Mutational analysis of a minibinder designed against a methylated-DNA--protein-cysteine methyltransferase

The starting design was a 73-residue minibinder that laid its first two helices against a largely helical patch on a methylated-DNA--protein-cysteine methyltransferase from Gammaproteobacteria. All structures and binding effects described here were predicted by computation, and none should be taken as an experimental observation.

Target sequence: MYTDYIESPLGLVEFKASDKGITQLIFCGTQSIKTANNPITDLCKQQLIEYFSGKRKQFDVPLDPKGTDFQKLVWKHLSHIPFGKTLSYLDIAKLVNRPKGSQAVGGANGRNPISIIVPCHRVVGSNGALTGYAGGIERKLWLLAHEGIAIKHSKEVDALDLNNVINTRQAKTQFLK

Starting binder sequence: MNQIEMVQKIMKLAEEKGVNPYETGFRLAKILVYYEKKGDKEALERLYKALMKAKSFEEAMKIMKEYEKEMAQ

The predicted pose of the binder on its target:
Amino acid sequence: MYTDYIESPLGLVEFKASDKGITQLIFCGTQSIKTANNPITDLCKQQLIEYFSGKRKQFDVPLDPKGTDFQKLVWKHLSHIPFGKTLSYLDIAKLVNRPKGSQAVGGANGRNPISIIVPCHRVVGSNGALTGYAGGIERKLWLLAHEGIAIKHSKEVDALDLNNVINTRQAKTQFLK
Amino acid sequence: MNQIEMVQKIMKLAEEKGVNPYETGFRLAKILVYYEKKGDKEALERLYKALMKAKSFEEAMKIMKEYEKEMAQ
Repeated sequence: MYTDYIESPLGLVEFKASDKGITQLIFCGTQSIKTANNPITDLCKQQLIEYFSGKRKQFDVPLDPKGTDFQKLVWKHLSHIPFGKTLSYLDIAKLVNRPKGSQAVGGANGRNPISIIVPCHRVVGSNGALTGYAGGIERKLWLLAHEGIAIKHSKEVDALDLNNVINTRQAKTQFLK
Repeated sequence: MNQIEMVQKIMKLAEEKGVNPYETGFRLAKILVYYEKKGDKEALERLYKALMKAKSFEEAMKIMKEYEKEMAQ
């Protein structure tokens, strides 16, 4: 198990890796574990720096999250939500073939071990409500605001709302490659 | 969404003034969550209207500090 840290605008971030990929990323108050980095944590640190600067919109660091099969399925679909876009809990429930399972999706979303990279902050209520976030709703709000600014700087495409499903399928294809 | 828009505006104003936009944005995000948890929709609406009319970082910061005072009380 490898562990490293980065200072961010939202406080200290702790992330952990196995030999296969990132297993955890959380906001923390203080460093409680001695650093032991590897190439995966080094890549993760670099990509987080790029993300917070607004230059990175997609992560390609290997991931190894631990969870149930249902949780992993939800987290995989979260990873397809494009930078600067949101989906509802109901949208995700439909994508995982459980159209009545919005509460179960909410539970899996809240248990996401890899904040930011698995973008659970991009899931909102159907009315746009920011109902919860493991790192605190204020961080969720900031992350969404940040992503919106970065999109505007890249001259955002007009197809935001109608292409959420299309963008999810395109991102899934890129992820599988 | 009004809250995301407010955070974006203060970050833009801070950046234009040469003040850390990330810290300023997070400071506002905390204020907004406080009033949201309190259920004070009227305060959120007043804050939105005032902040979106603000033309300078100093004006926006004065508005933010007024709402922030209640959090400390």

On the binder's first helix, Gln3, Ile4, Val7, Gln8 and Met11 covered a nonpolar strip formed by target Leu141, Trp142, Leu144, Ala145 and Ile149. On its second helix, Tyr22 and Phe26 lay where target Trp142 met the loop carrying Pro9 and Leu10. Farther along, binder Ala29, Lys30, Leu32 and Val33 faced the target surface around Ile137, Glu138 and Leu141. Each trial was built on, and compared with, the best design up to that point, termed the parent.

Trial 1 put alanine in place of Leu32, a second-helix residue that rested on target Leu141. Predicted affinity was essentially unchanged, and the parent was kept. The alanine hardly reached Leu141, which suggested that the contact made by the longer side chain had contributed little.

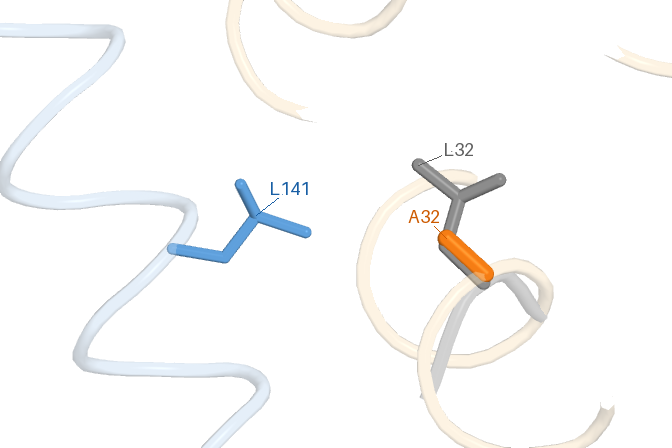
Alanine in place of binder Leu32 near target Leu141, with the old binder overlaid on the new pose; close-ups show old side chains in gray, new ones in orange and target residues in blue. Each close-up shows one of several predicted models, with close polar atoms joined by dashes; the description keeps to bonds found in a majority of the models.

Trial 2 introduced glutamate in place of Gln3, which touched target Leu141 from the start of the first helix. The predicted effect was negative, and the mutation was dropped. Glutamate still lay against Leu141, so the likely cost was that of holding a charge beside a nonpolar side chain.

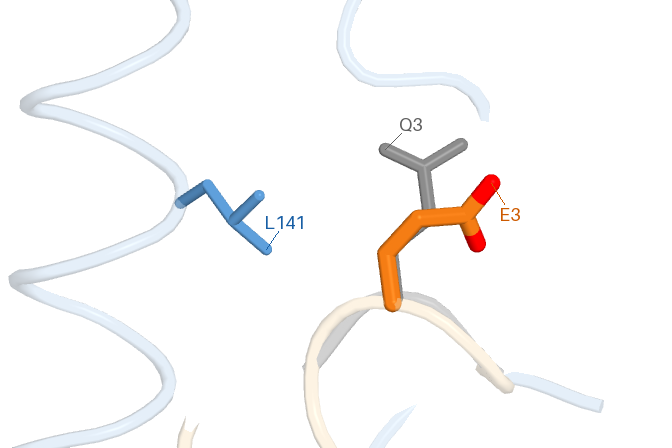
Glutamate in place of binder Gln3, beside target Leu141.

In trial 3, serine stood in place of Gly25, a second-helix residue that only grazed target Trp142. The calculation showed no clear preference, and glycine stayed. The serine formed a hydrogen bond to Trp142, binder Gln8 gained one to the backbone of target Ile149, and binder Met11 reached target Ala145 and His146. However, the backbone of binder Tyr22 lost its hydrogen bond to Trp142, which may have offset these gains.

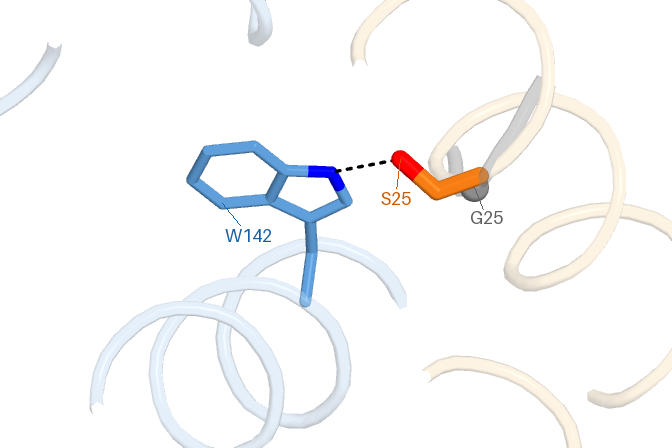
Serine in place of binder Gly25, beside target Trp142.

Trial 4 put leucine in place of Gln3, again changing a neighbor of target Leu141. Predicted affinity increased, and this variant became the parent. Leucine met the same target residue, probably offering a better nonpolar match. The computed order here, leucine above glutamine above glutamate, was consistent with a rising cost of removing water from polar and then charged groups.

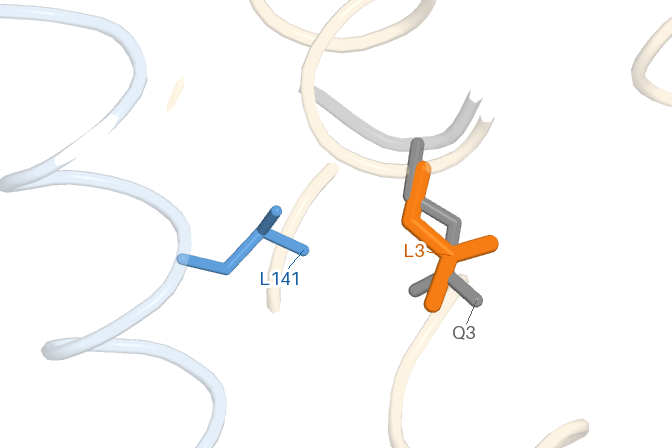
Leucine in place of binder Gln3, beside target Leu141.

Trial 5 combined glutamate in place of Ile4 with alanine in place of Gln8, both on the first helix. Ile4 had contacted target Leu141, Leu144 and Ala145, while Gln8 had touched Ala145 and Ile149 and hydrogen-bonded to the Ala145 backbone. The pair was strongly disfavored by the calculation and was discarded. No reliable binding arrangement emerged. Charge on the nonpolar strip and loss of the hydrogen-bonding amide were both plausible causes.

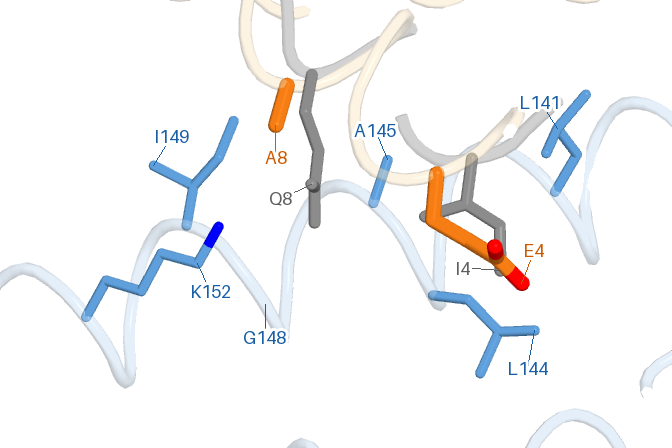
Glutamate and alanine in place of binder Ile4 and Gln8, overlaid on the parent's pose near target Leu141, Leu144, Ala145 and Ile149.

Trial 6 introduced glutamate in place of Met1, leucine in place of Ile4 and tyrosine in place of Phe26. In the parent, the terminal Met1 had no persistent target contact, Ile4 lay on target Leu141, Leu144 and Ala145, and Phe26 sat among target Leu10, Glu138, Arg139 and Trp142. Predicted affinity decreased sharply, so the parent remained. Glu1 stayed free and the other two residues kept their partners, but binder Gln8 lost its hydrogen bond to target Ala145. Altered branching or the added hydroxyl may have disturbed the fit, although the contacts did not clearly explain so large a loss.

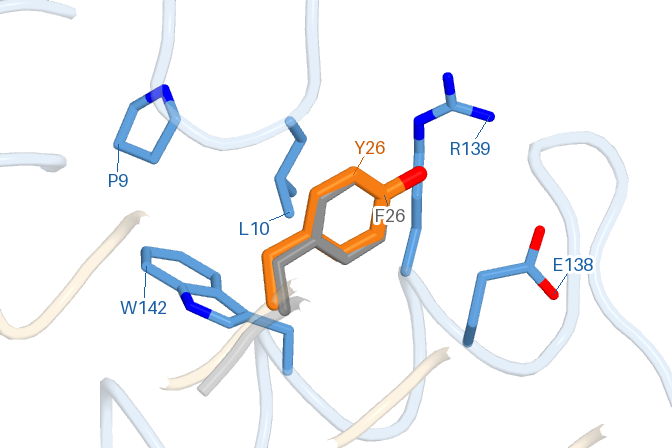
Tyrosine in place of binder Phe26, among target Pro9, Leu10, Glu138, Arg139 and Trp142.

Trial 7 put serine in place of Gln8, aspartate in place of Gly25 and glutamine in place of Phe26. Gln8 had engaged target Ala145 and Ile149, Gly25 had skimmed target Trp142, and Phe26 had occupied the site between that tryptophan and Leu10. The combination was computed to be highly unfavorable and was not retained. The binder could not be placed with confidence, perhaps because polar groups had replaced aromatic packing beside Trp142, or because serine was too short to reach the Ala145 backbone.

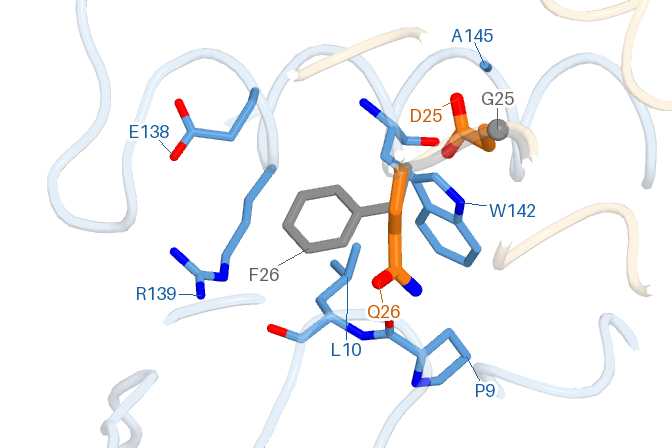
Glutamine and aspartate in place of binder Phe26 and Gly25, overlaid on the parent's pose near target Leu10, Glu138, Arg139 and Trp142.

Trial 8 introduced aspartate in place of both Asn2 and Tyr22. Asn2, in the opening loop, had no lasting contact, whereas Tyr22 touched target Pro9 and Trp142 and hydrogen-bonded to the latter through its own backbone. The predicted effect was positive, and both mutations passed into the parent. Asp22 preserved those interactions, so the aromatic ring appeared dispensable. The unchanged contacts did not explain the gain, which could not be assigned to either mutation.

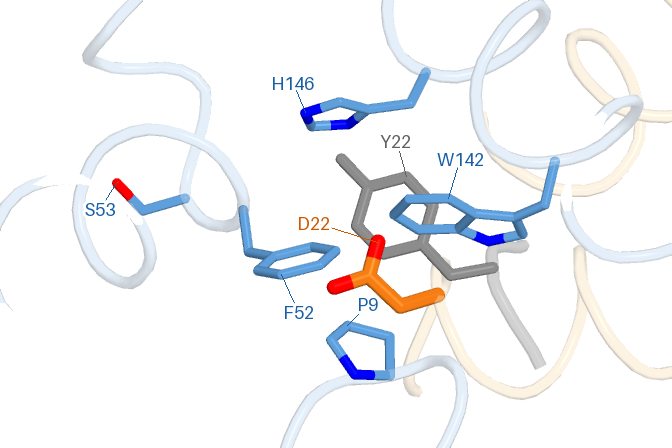
Aspartate in place of binder Tyr22, near target Pro9, Phe52 and Trp142.

In trial 9, phenylalanine stood in place of Ala29, which faced target Glu138 and Leu141 from the second helix. Predicted affinity decreased greatly, and alanine was retained. The model found no dependable pose. Since a methyl group already reached the target here, a ring probably left too little room for the helices to meet.

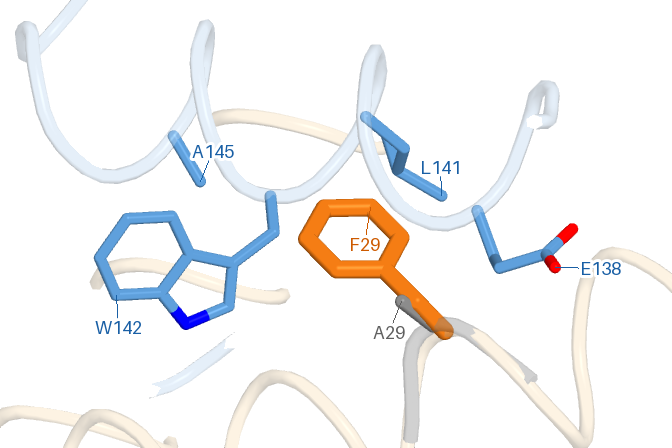
Phenylalanine in place of binder Ala29, overlaid on the parent's pose near target Glu138, Leu141 and Trp142.

Trial 10 put glutamate in place of Asp22, which adjoined target Pro9 and Trp142. The predicted effect was neutral, and aspartate remained. Although the binder shifted, glutamate kept both contacts and the backbone hydrogen bond, as might be expected of an interaction that needed no particular side chain.

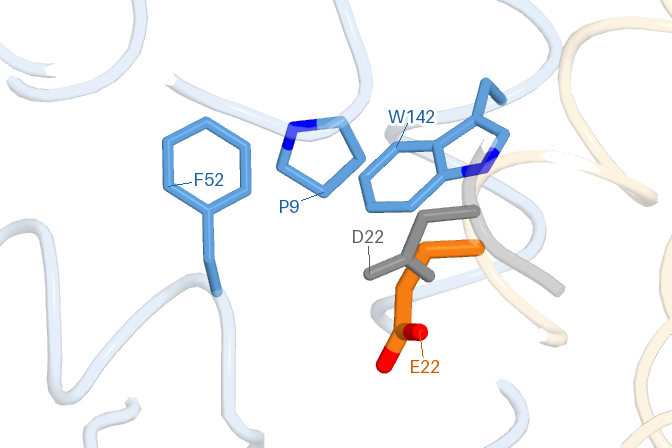
Glutamate in place of binder Asp22, near target Pro9, Phe52 and Trp142.

Trial 11 combined alanine in place of Val33, glutamate in place of Lys37 and isoleucine in place of Leu51. Val33 had touched target Ile137 and Glu138, while neither Lys37, later in the second helix, nor Leu51, in the third, had contacted the target consistently. The set was favored by the calculation and gave the next parent. Ala33 kept both partners, Glu37 reached Ile137, and Ile51 remained outside the interface. The smaller alanine or the added contact may have helped, but no mutation was tested alone. The predicted gain came even though Glu37 approached the like charge of Glu138 and binder Ile4 and Val7 lost contact with target Leu141.

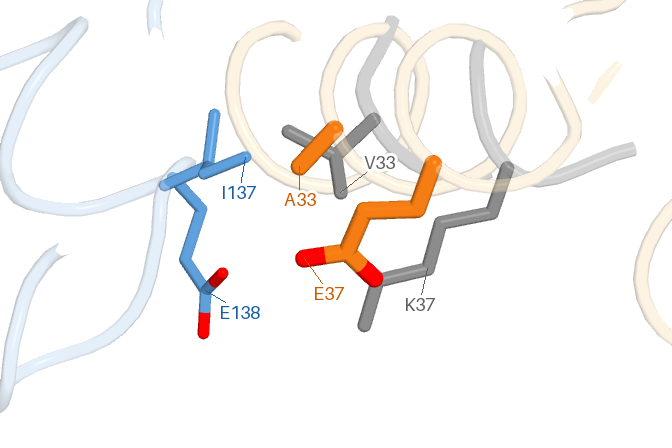
Alanine and glutamate in place of binder Val33 and Lys37, beside target Ile137 and Glu138.

Trial 12 introduced isoleucine in place of Met11, glutamate in place of Phe26 and tyrosine in place of Glu37. Met11 had spanned target Trp142, Ala145 and Ile149, Phe26 had lain among Leu10, Glu138, Arg139 and Trp142, and Glu37 had touched Ile137. The predicted effect was strongly negative, leaving the parent unchanged. No convincing complex was obtained. Exchanging an aromatic ring for a carboxylate beside target Glu138 was a plausible cause, though the other mutations could have contributed.

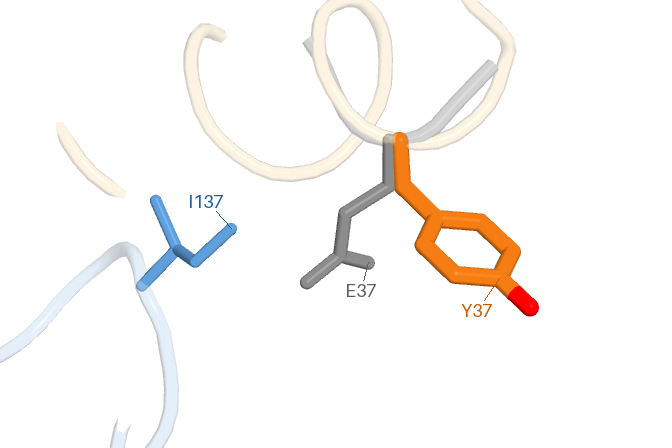
Tyrosine in place of binder Glu37, overlaid on the parent's pose near target Ile137.

Trial 13 paired alanine in place of Leu3 with leucine in place of Ala29. Both original residues had contacted target Leu141, and Ala29 had also met Glu138. The calculation strongly disfavored the pair, which was set aside. The binder's position was left uncertain. Crowding at position 29 would agree with trial 9, and shortening Leu3 may also have removed useful packing.

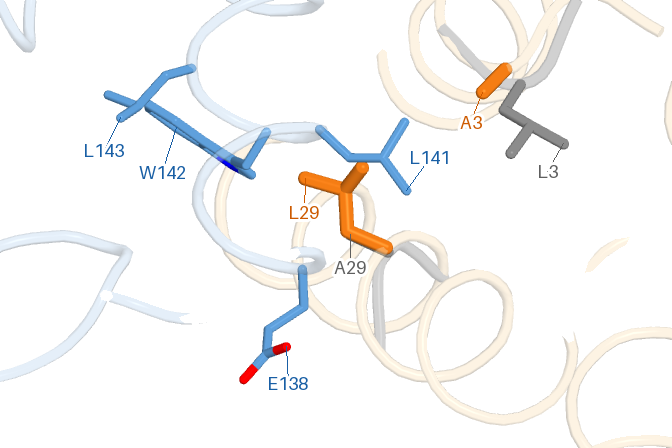
Leucine and alanine in place of binder Ala29 and Leu3, overlaid on the parent's pose near target Glu138, Leu141 and Trp142.

Trial 14 put arginine in place of Ala29, opposite target Glu138 and Leu141. This mutation was computed to be very unfavorable and was not carried forward. It yielded no well-defined pose. Arginine could in principle pair with Glu138, but its bulk apparently outweighed any such attraction.

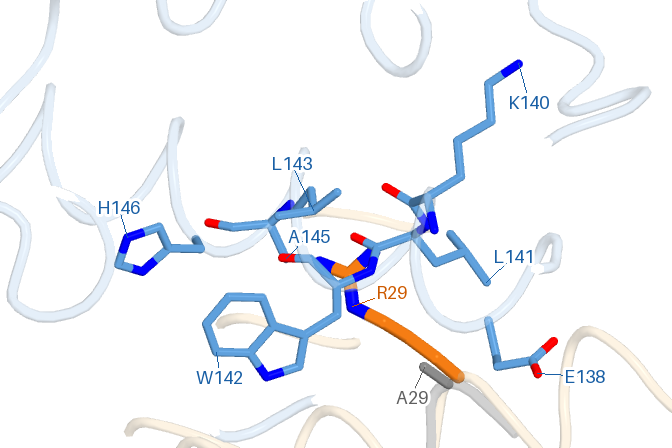
Arginine in place of binder Ala29, overlaid on the parent's pose near target Glu138, Leu141 and Trp142.

Trial 15 introduced valine in place of Asp22, tryptophan in place of Leu32 and leucine in place of Ala33. Along the second helix, Asp22 had met target Pro9 and Trp142, Leu32 had met Leu141, and Ala33 had met Ile137 and Glu138. Predicted affinity decreased steeply, and the parent stood. Without a trustworthy pose, the new contacts could not be assessed. Added bulk at positions 32 and 33 may have held the helix away, although an effect of the valine could not be excluded.

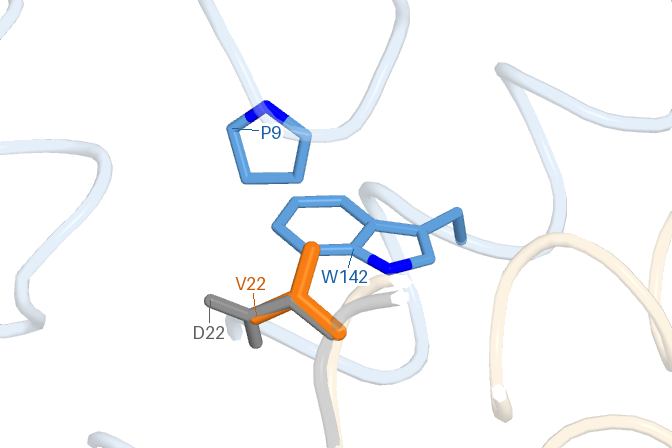
Valine in place of binder Asp22, overlaid on the parent's pose near target Pro9 and Trp142.

In trial 16, isoleucine stood in place of Met11, which reached target Trp142, Ala145 and Ile149 from the first helix. The predicted effect was negative, and methionine was kept. Isoleucine only brushed Trp142 and Ala145 and no longer contacted Ile149. A shorter, branched side chain seemed unable to span this surface despite being nonpolar.

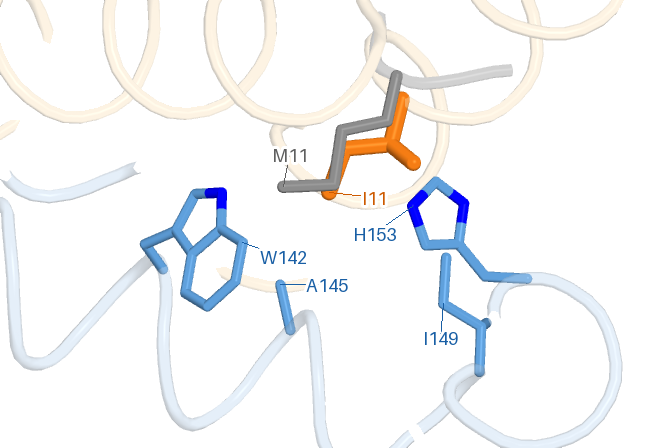
Isoleucine in place of binder Met11, near target Trp142, Ala145 and Ile149.

The best design overall came from trial 11 and was strongly favored over the starting design by the calculation. It carried six new residues: Asp2, Leu3, Asp22, Ala33, Glu37 and Ile51.

Final binder sequence: MDLIEMVQKIMKLAEEKGVNPDETGFRLAKILAYYEEKGDKEALERLYKAIMKAKSFEEAMKIMKEYEKEMAQ

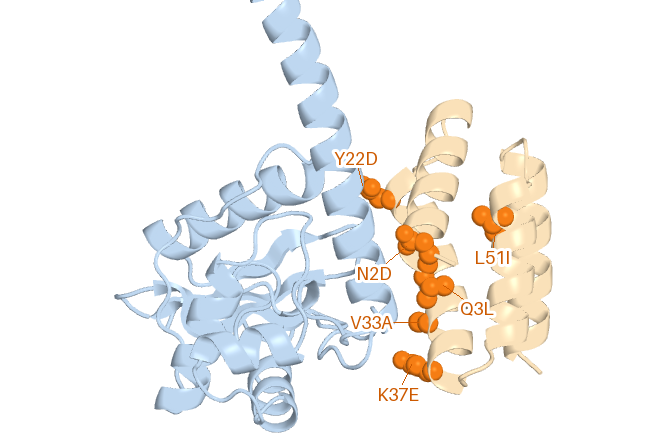
The final complex, with the target in pale blue, the binder in pale orange and side chains that differ from the start as orange spheres.

Taken together, the predictions favored close nonpolar packing around target Leu141, Trp142 and Ala145. On the binder's first helix, single mutations supported leucine at position 3 and the long, flexible methionine at position 11. The modelled interface also rested on Ile4, on Gln8 with its hydrogen bond to the target backbone, and on the aromatic ring of Phe26. Every variant altering these three fared much worse, although each carried more than one mutation.

On the second helix, the predictions favored a small alanine at position 29 and accommodated another at position 33. Position 22 accepted either acidic residue while keeping its backbone hydrogen bond to target Trp142, and position 32 did not need a full leucine. The clearest things to avoid were bulk at position 29, negative charge at position 3 and reduced reach at position 11, with less direct evidence against polar replacements for Ile4 and Phe26.